Scientist: What surface does this nanobody cover on its target, an addiction module antitoxin from Pseudomonadota?

Colleague: A largely helical face with both nonpolar and charged side chains. All structures and outcomes here are computed predictions, untested by experiment.

Scientist: The target sequence is MSVRLSKPDLDSLTGVDEVISRGDRTAYLGLIQRIIADPWGETAETVIKLYRRRVETDDPEFHAAPQYEAAYRLVQALRELR

The starting nanobody is QVQLVESGGGLVQAGGSLRLSCAASGSISGALMMGWYRQAPGKERELVAAIILGRSIKYADSVKGRFTISRDNAKNTVYLQMNSLKPEDTAVYYCNFEDLDFFRSPSGKYYYWGKGTPVTVSS

The predicted pose of the binder on its target:
Amino acid sequence: MSVRLSKPDLDSLTGVDEVISRGDRTAYLGLIQRIIADPWGETAETVIKLYRRRVETDDPEFHAAPQYEAAYRLVQALRELR
Amino acid sequence: QVQLVESGGGLVQAGGSLRLSCAASGSISGALMMGWYRQAPGKERELVAAIILGRSIKYADSVKGRFTISRDNAKNTVYLQMNSLKPEDTAVYYCNFEDLDFFRSPSGKYYYWGKGTPVTVSS
């Protein structure tokens, strides 16, 4: 279930994690737009860290929240292109 | 479930053109990303073009200025127009679709590949 986030903090690990795991479509698209603007920036690095941590710890929520993998794949794609 | 079928590949002489099509069995209007990848024999698969959020278009440096990605939402089809083809463009081309529909949570599947269409560019 998605929830409305009033002021997501995309400069923190906790804020990015909340958007990916619990954000509504608008919050998630805000994250995506920030990744597009700077695929080598801190927000994109945080997406990579969160994805790797969940994969490495066998987190059961990973399969219930494909938004982690989708954001990670977008970062990798943008880094391959230019 | 969305199924992707590529077509339009074939044999072409260097300097020629081909237009690849990727027909989707469902709507592509809400895609997070639609892209074309290619894989030459003995090489890793590489992304060559993508449309992100339906408006941000990106190309690999090796194809920029020669290839154009586009889409037709009414036909649920993504295209790759390939001009000024070179022998190094020889590869199997795959289309890829990443869907935002996982927010609606009906199936959980959000990432799709076609089976590929081969392109050979002779010198």

Numbering runs sequentially along each chain, without an antibody scheme. The first trial is L32R+I52L+L53N+L100E. On the binder, CDR1's Leu32 touches target Ile32; CDR2's Ile52 touches Ile36, Leu74 and Leu78; Leu53 touches Leu29, Ile32 and Ile36; and CDR3's Leu100 touches Tyr28 and Leu29. What happens?

Colleague: It is predicted to bind much more weakly, with no reliable placement. Charged and polar groups probably suit this greasy patch poorly. The starting design remains the current lead.

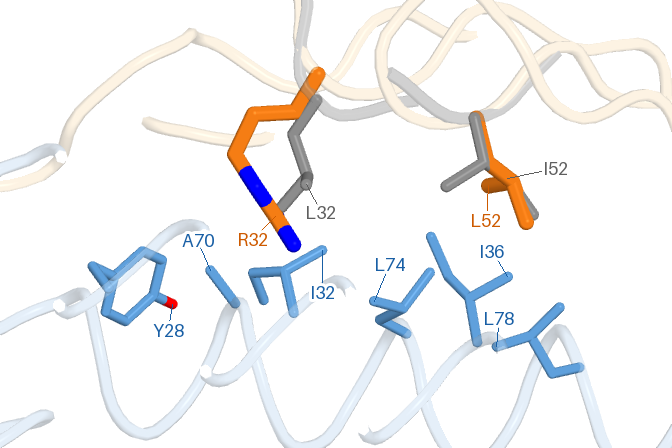
L32R and I52L, overlaid on the earlier pose near target Ile32, Ile36 and Leu74, with old side chains gray, new ones orange and target residues blue. The close-ups each come from a single predicted structure, whose polar contacts are dashed; a bond that most other predictions lack is treated as absent in the text.

Scientist: And M33F+Y111N? Met33 in CDR1 rests on target Ala77, and Tyr111 in CDR3 grazes Arg73.

Colleague: Predicted affinity increases, making this the current lead. Phe33 reaches target Leu74 as well as Ala77, and Asn111 lies against Arg73. The ring may fill nonpolar space better, though either swap could be responsible.

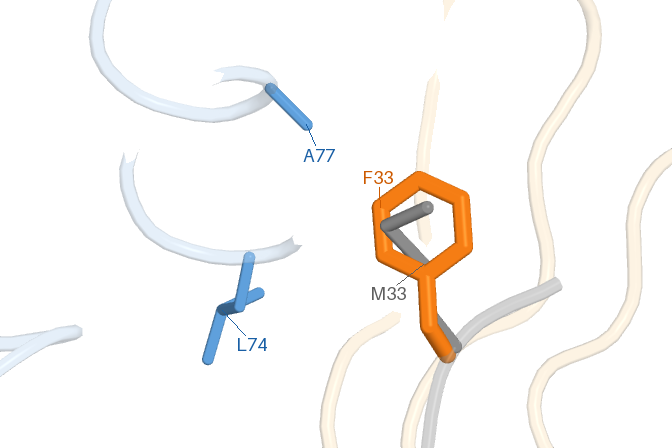
M33F beside target Leu74 and Ala77.

Scientist: What about F103G+N111Q in CDR3? Phe103 contacts target Asp24, Arg25 and Tyr28, while Asn111 meets Arg73.

Colleague: Predicted affinity decreases sharply. Gln111 keeps Arg73, but Gly103 only brushes target Pro66. Glycine probably costs packing and loosens the loop.

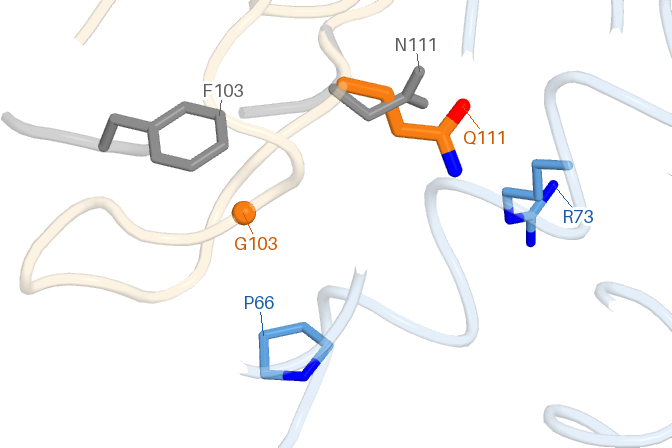
F103G and N111Q near target Pro66 and Arg73, with the old binder overlaid on the new pose.

Scientist: How does L32N+I52L+R55E+F103Y fare? Leu32 touches target Ile32, Ile52 touches Ile36 and Leu74, and Phe103 touches Asp24, Arg25 and Tyr28. Arg55 in CDR2 has no lasting partner.

Colleague: It is predicted to bind far more weakly. Asn32 and Glu55 make no stable contact, Leu52 trades Leu74 for Leu78, and Tyr103 meets Tyr28 and Gln67. Lost nonpolar packing at binder position 32 is one plausible cause.

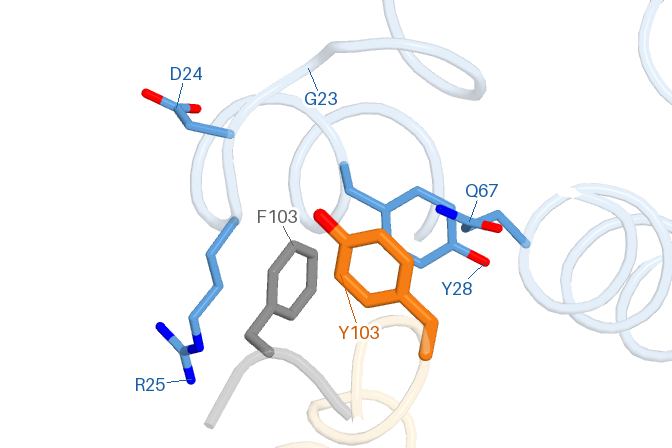
F103Y near target Arg25, Tyr28 and Gln67, with the old binder overlaid on the new pose.

Scientist: And F102P+N111Y? Phe102 in CDR3 spans target Tyr28, Pro66, Gln67 and Ala70; Asn111 contacts Arg73.

Colleague: A large decrease in affinity is predicted. Pro102 loses Ala70, and Tyr111 only skims Arg73. Proline has less reach and may constrain the loop awkwardly.

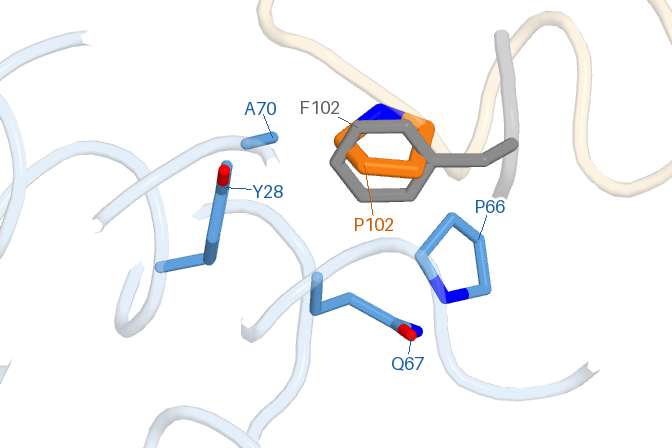
F102P among target Tyr28, Pro66, Gln67 and Ala70.

Scientist: What of L32E+L100G? Leu32 sits against target Ile32, and Leu100 against Arg25 and Tyr28.

Colleague: Predicted binding is much weaker, and no dependable pose emerges. Putting a charge by target Ile32 while removing another side chain likely undermines the nonpolar packing.

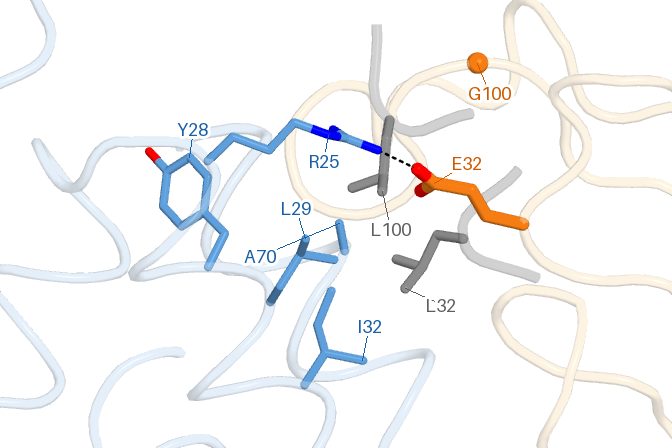
L32E and L100G near target Arg25, Tyr28 and Ile32.

Scientist: Take F33M+R55V+I57T+F102Y. Phe33 covers target Leu74 and Ala77, and Phe102 covers Tyr28, Pro66, Gln67 and Ala70. CDR2's Arg55 and Ile57 lack steady partners.

Colleague: Predicted affinity decreases. Met33 keeps only Ala77 and Tyr102 only Gln67; Val55 stays unengaged, and Thr57 grazes target Arg82. The added hydroxyl at 102 may fit poorly, but the swaps can't be separated.

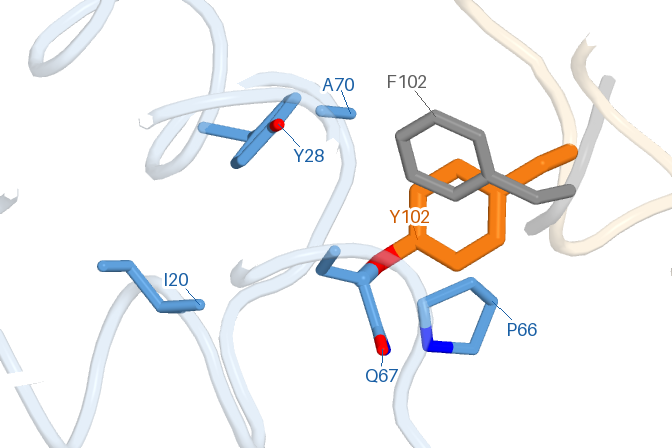
F102Y near target Tyr28, Pro66, Gln67 and Ala70.

Scientist: And L53I+Y59R in CDR2? Leu53 lies across target Leu29, Ile32, Gln33 and Ile36, while Tyr59 brushes Leu81.

Colleague: That is predicted to bind much more weakly. Ile53 retains just Ile32 and Ile36, and Arg59 still only brushes Leu81. Shape may matter, since isoleucine is similarly greasy but branches nearer the backbone.

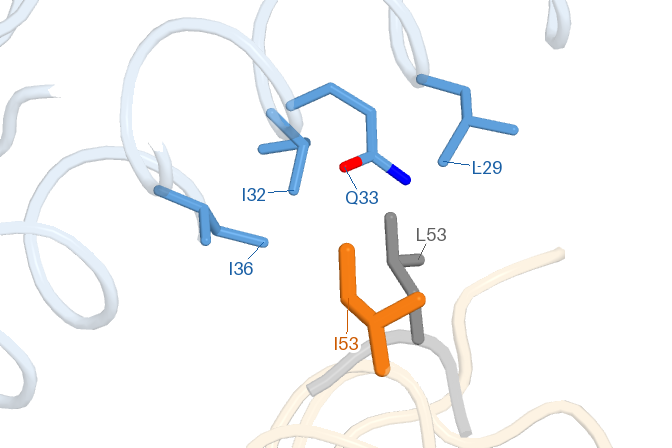
L53I beside target Leu29, Ile32, Gln33 and Ile36.

Scientist: What does L100F+F102T do? Leu100 meets target Arg25 and Tyr28; Phe102 meets Tyr28, Pro66, Gln67 and Ala70.

Colleague: It greatly decreases predicted affinity. Phe100 keeps both partners, but Thr102 merely grazes Gln67. Threonine seems too small to replace the ring.

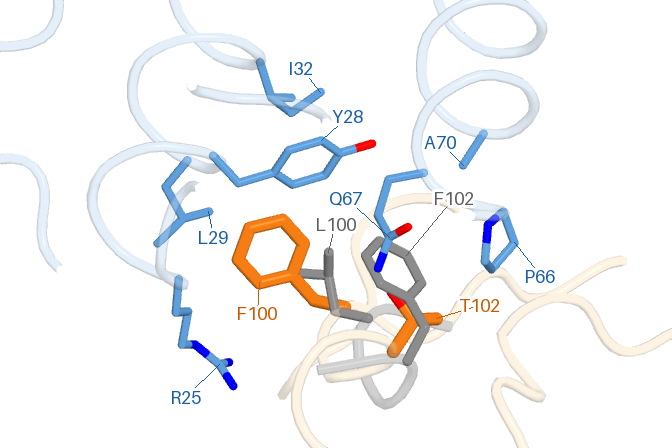
L100F and F102T near target Arg25, Tyr28 and Gln67.

Scientist: And Y59F+F102M? Tyr59 skims target Leu81, and Phe102 has those same partners.

Colleague: The design is predicted to bind more weakly. Phe59 still skims Leu81, while Met102 holds only Pro66. A flexible nonpolar chain apparently can't match a flat ring here.

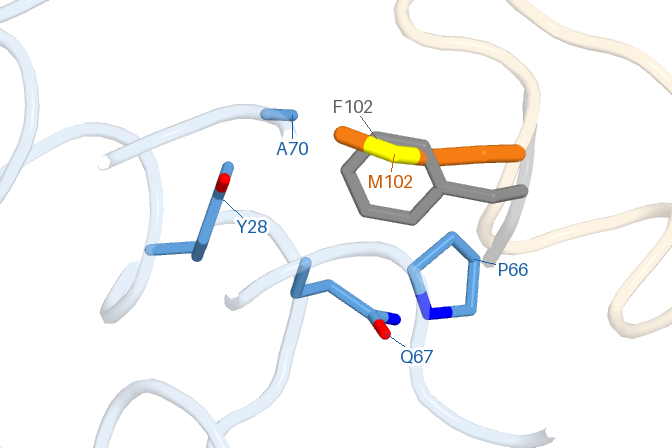
F102M near target Tyr28, Pro66, Gln67 and Ala70.

Scientist: How about I52V+E98D+Y110F+N111Y? Ile52 touches target Ile36 and Leu74. In CDR3, Glu98 touches Ala70 and forms a salt bridge with Arg73, Tyr110 touches Pro66, and Asn111 touches Arg73.

Colleague: This is predicted to bind more tightly and becomes the current lead. Val52 keeps both partners, Asp98 keeps the salt bridge, and Tyr111 rests on Arg73. Phe110 spreads over target Pro66, Glu69, Ala70 and Arg73. Losing the hydroxyl may let that ring settle closer, though no swap is isolated.

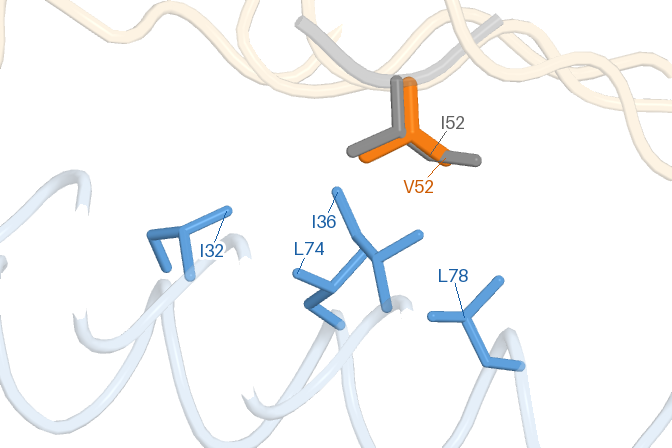
I52V near target Ile36 and Leu74.

Scientist: And F103Y+F110L? Phe103 now only grazes target Gln67, while Phe110 covers Pro66, Glu69, Ala70 and Arg73.

Colleague: Predicted affinity decreases steeply. Tyr103 hydrogen-bonds to the backbone of target Gly23, but Leu110 keeps only Pro66. The new bond probably can't repay the lost ring packing.

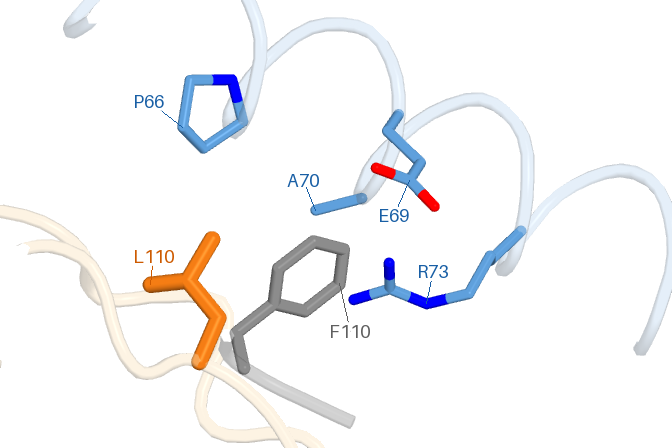
F110L near target Pro66, Glu69, Ala70 and Arg73.

Scientist: What about L53A+F110V? Leu53 contacts target Leu29, Ile32 and Ile36, and Phe110 the stretch from Pro66 to Arg73.

Colleague: Much weaker binding is predicted. Ala53 hardly reaches its partners, Val110 has no stable contact, and the binder shifts position. Shrinking both side chains likely removes support on both helices.

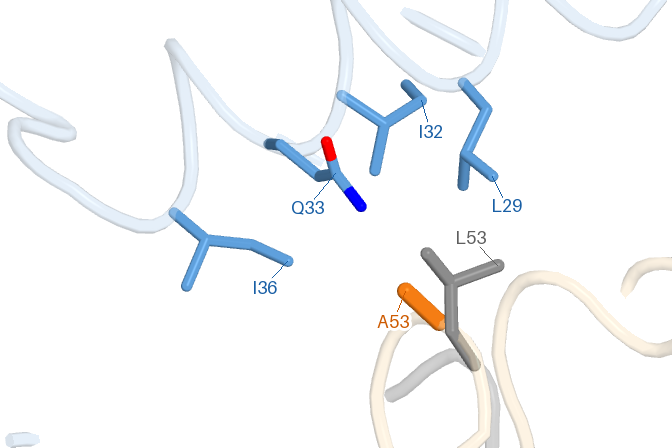
L53A beside target Leu29, Ile32 and Ile36.

Scientist: And R55A+F103Y? Arg55 has no steady partner, and Phe103 brushes target Gln67.

Colleague: Predicted affinity increases, so this is now the current lead. Ala55 stays unengaged, while Tyr103 settles on target Pro66. Aromatic rings often pack well against proline, but removing the arginine could also contribute. F103Y appeared in weaker predictions too, so its companions evidently matter.

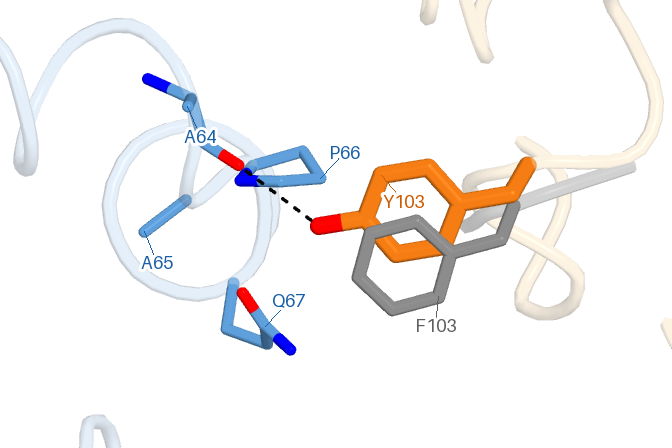
F103Y near target Pro66 and Gln67.

Scientist: How does N96I+Y103L do? Asn96, at the base of CDR3, grazes target Arg73, and Tyr103 rests on Pro66.

Colleague: It is predicted to bind more weakly. Ile96 still only grazes Arg73, and Leu103 finds no lasting partner. Losing the ring's contact may explain it.

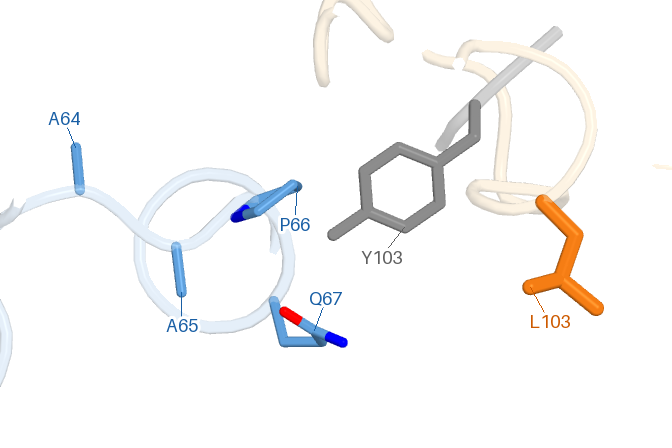
Y103L near target Pro66 and Gln67.

Scientist: And F102V+Y103F? Phe102 spans target Tyr28, Pro66, Gln67 and Ala70, with Tyr103 on Pro66.

Colleague: Predicted affinity decreases. Val102 keeps just Pro66 and Gln67, while Phe103 moves to Tyr28 and Gln67. Valine probably can't bridge the site as phenylalanine does.

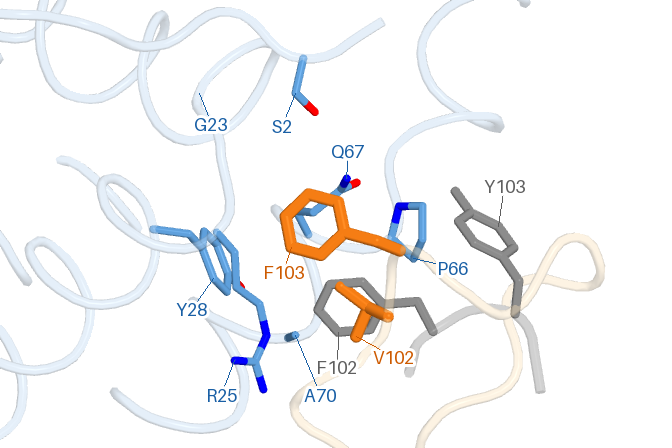
F102V and Y103F near target Tyr28, Pro66, Gln67 and Ala70.

Scientist: What about L53T+F110W? Leu53 meets target Leu29, Ile32 and Ile36; Phe110 meets Pro66, Glu69, Ala70 and Arg73.

Colleague: Weaker binding is predicted. Trp110 keeps those partners, but Thr53 only skims its patch, and binder Tyr103 loses Pro66. Threonine may be too short and polar, or the larger ring may disturb CDR3.

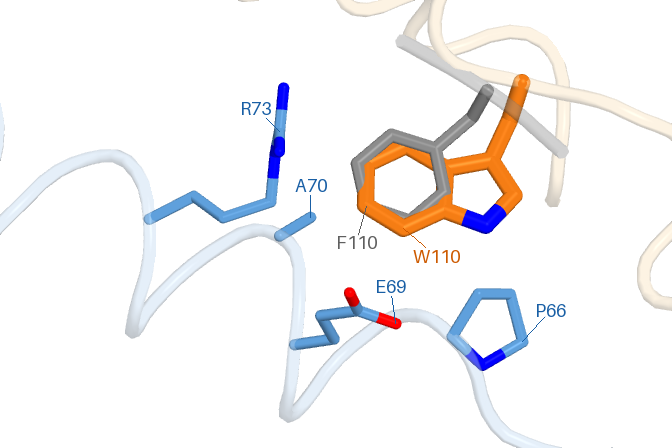
F110W beside target Pro66, Glu69, Ala70 and Arg73.

Scientist: Which design is best overall?

Colleague: The current lead, carrying M33F+I52V+R55A+E98D+F103Y+Y110F, with position 111 back to tyrosine. It is predicted to bind much more tightly than the start, through a confidently modelled interface.

Its sequence is QVQLVESGGGLVQAGGSLRLSCAASGSISGALFMGWYRQAPGKERELVAAIVLGASIKYADSVKGRFTISRDNAKNTVYLQMNSLKPEDTAVYYCNFDDLDFYRSPSGKFYYWGKGTPVTVSS

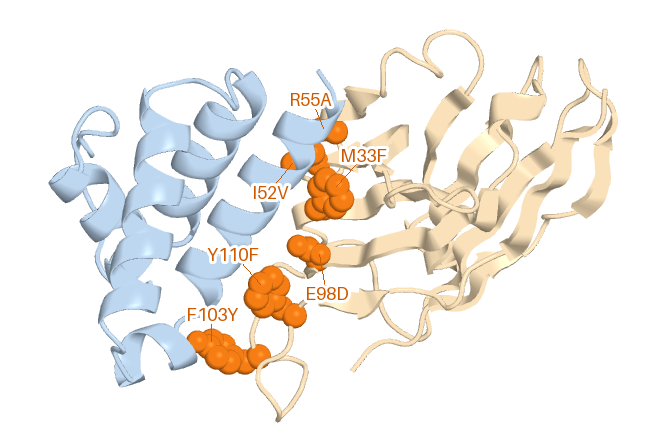
The final complex, with the target pale blue, the binder pale orange and side chains differing from the start as orange spheres.

Scientist: So what does this target want from a binder?

Colleague: The predictions favor nonpolar cover across both helices. Binder Leu32, Val52 and Leu53 cover the patch around target Leu29, Ile32 and Ile36. Phe33 takes Leu74 and Ala77, framework Leu47 and CDR2's Lys58 reach Leu81, and Leu100 takes Tyr28.

Around target Pro66 and Ala70, they favor rings: phenylalanine at binder positions 102 and 110, with tyrosine at 103. Target Arg73 pairs with an acid at binder position 98 and packs against Tyr111.

Swaps came in groups, so individual credit is uncertain. Still, the predictions argue against polar or charged residues at binder positions 32 and 53, glycine or glutamate at 100, replacing Leu53 or Phe102, and giving up the rings at 103 and 110.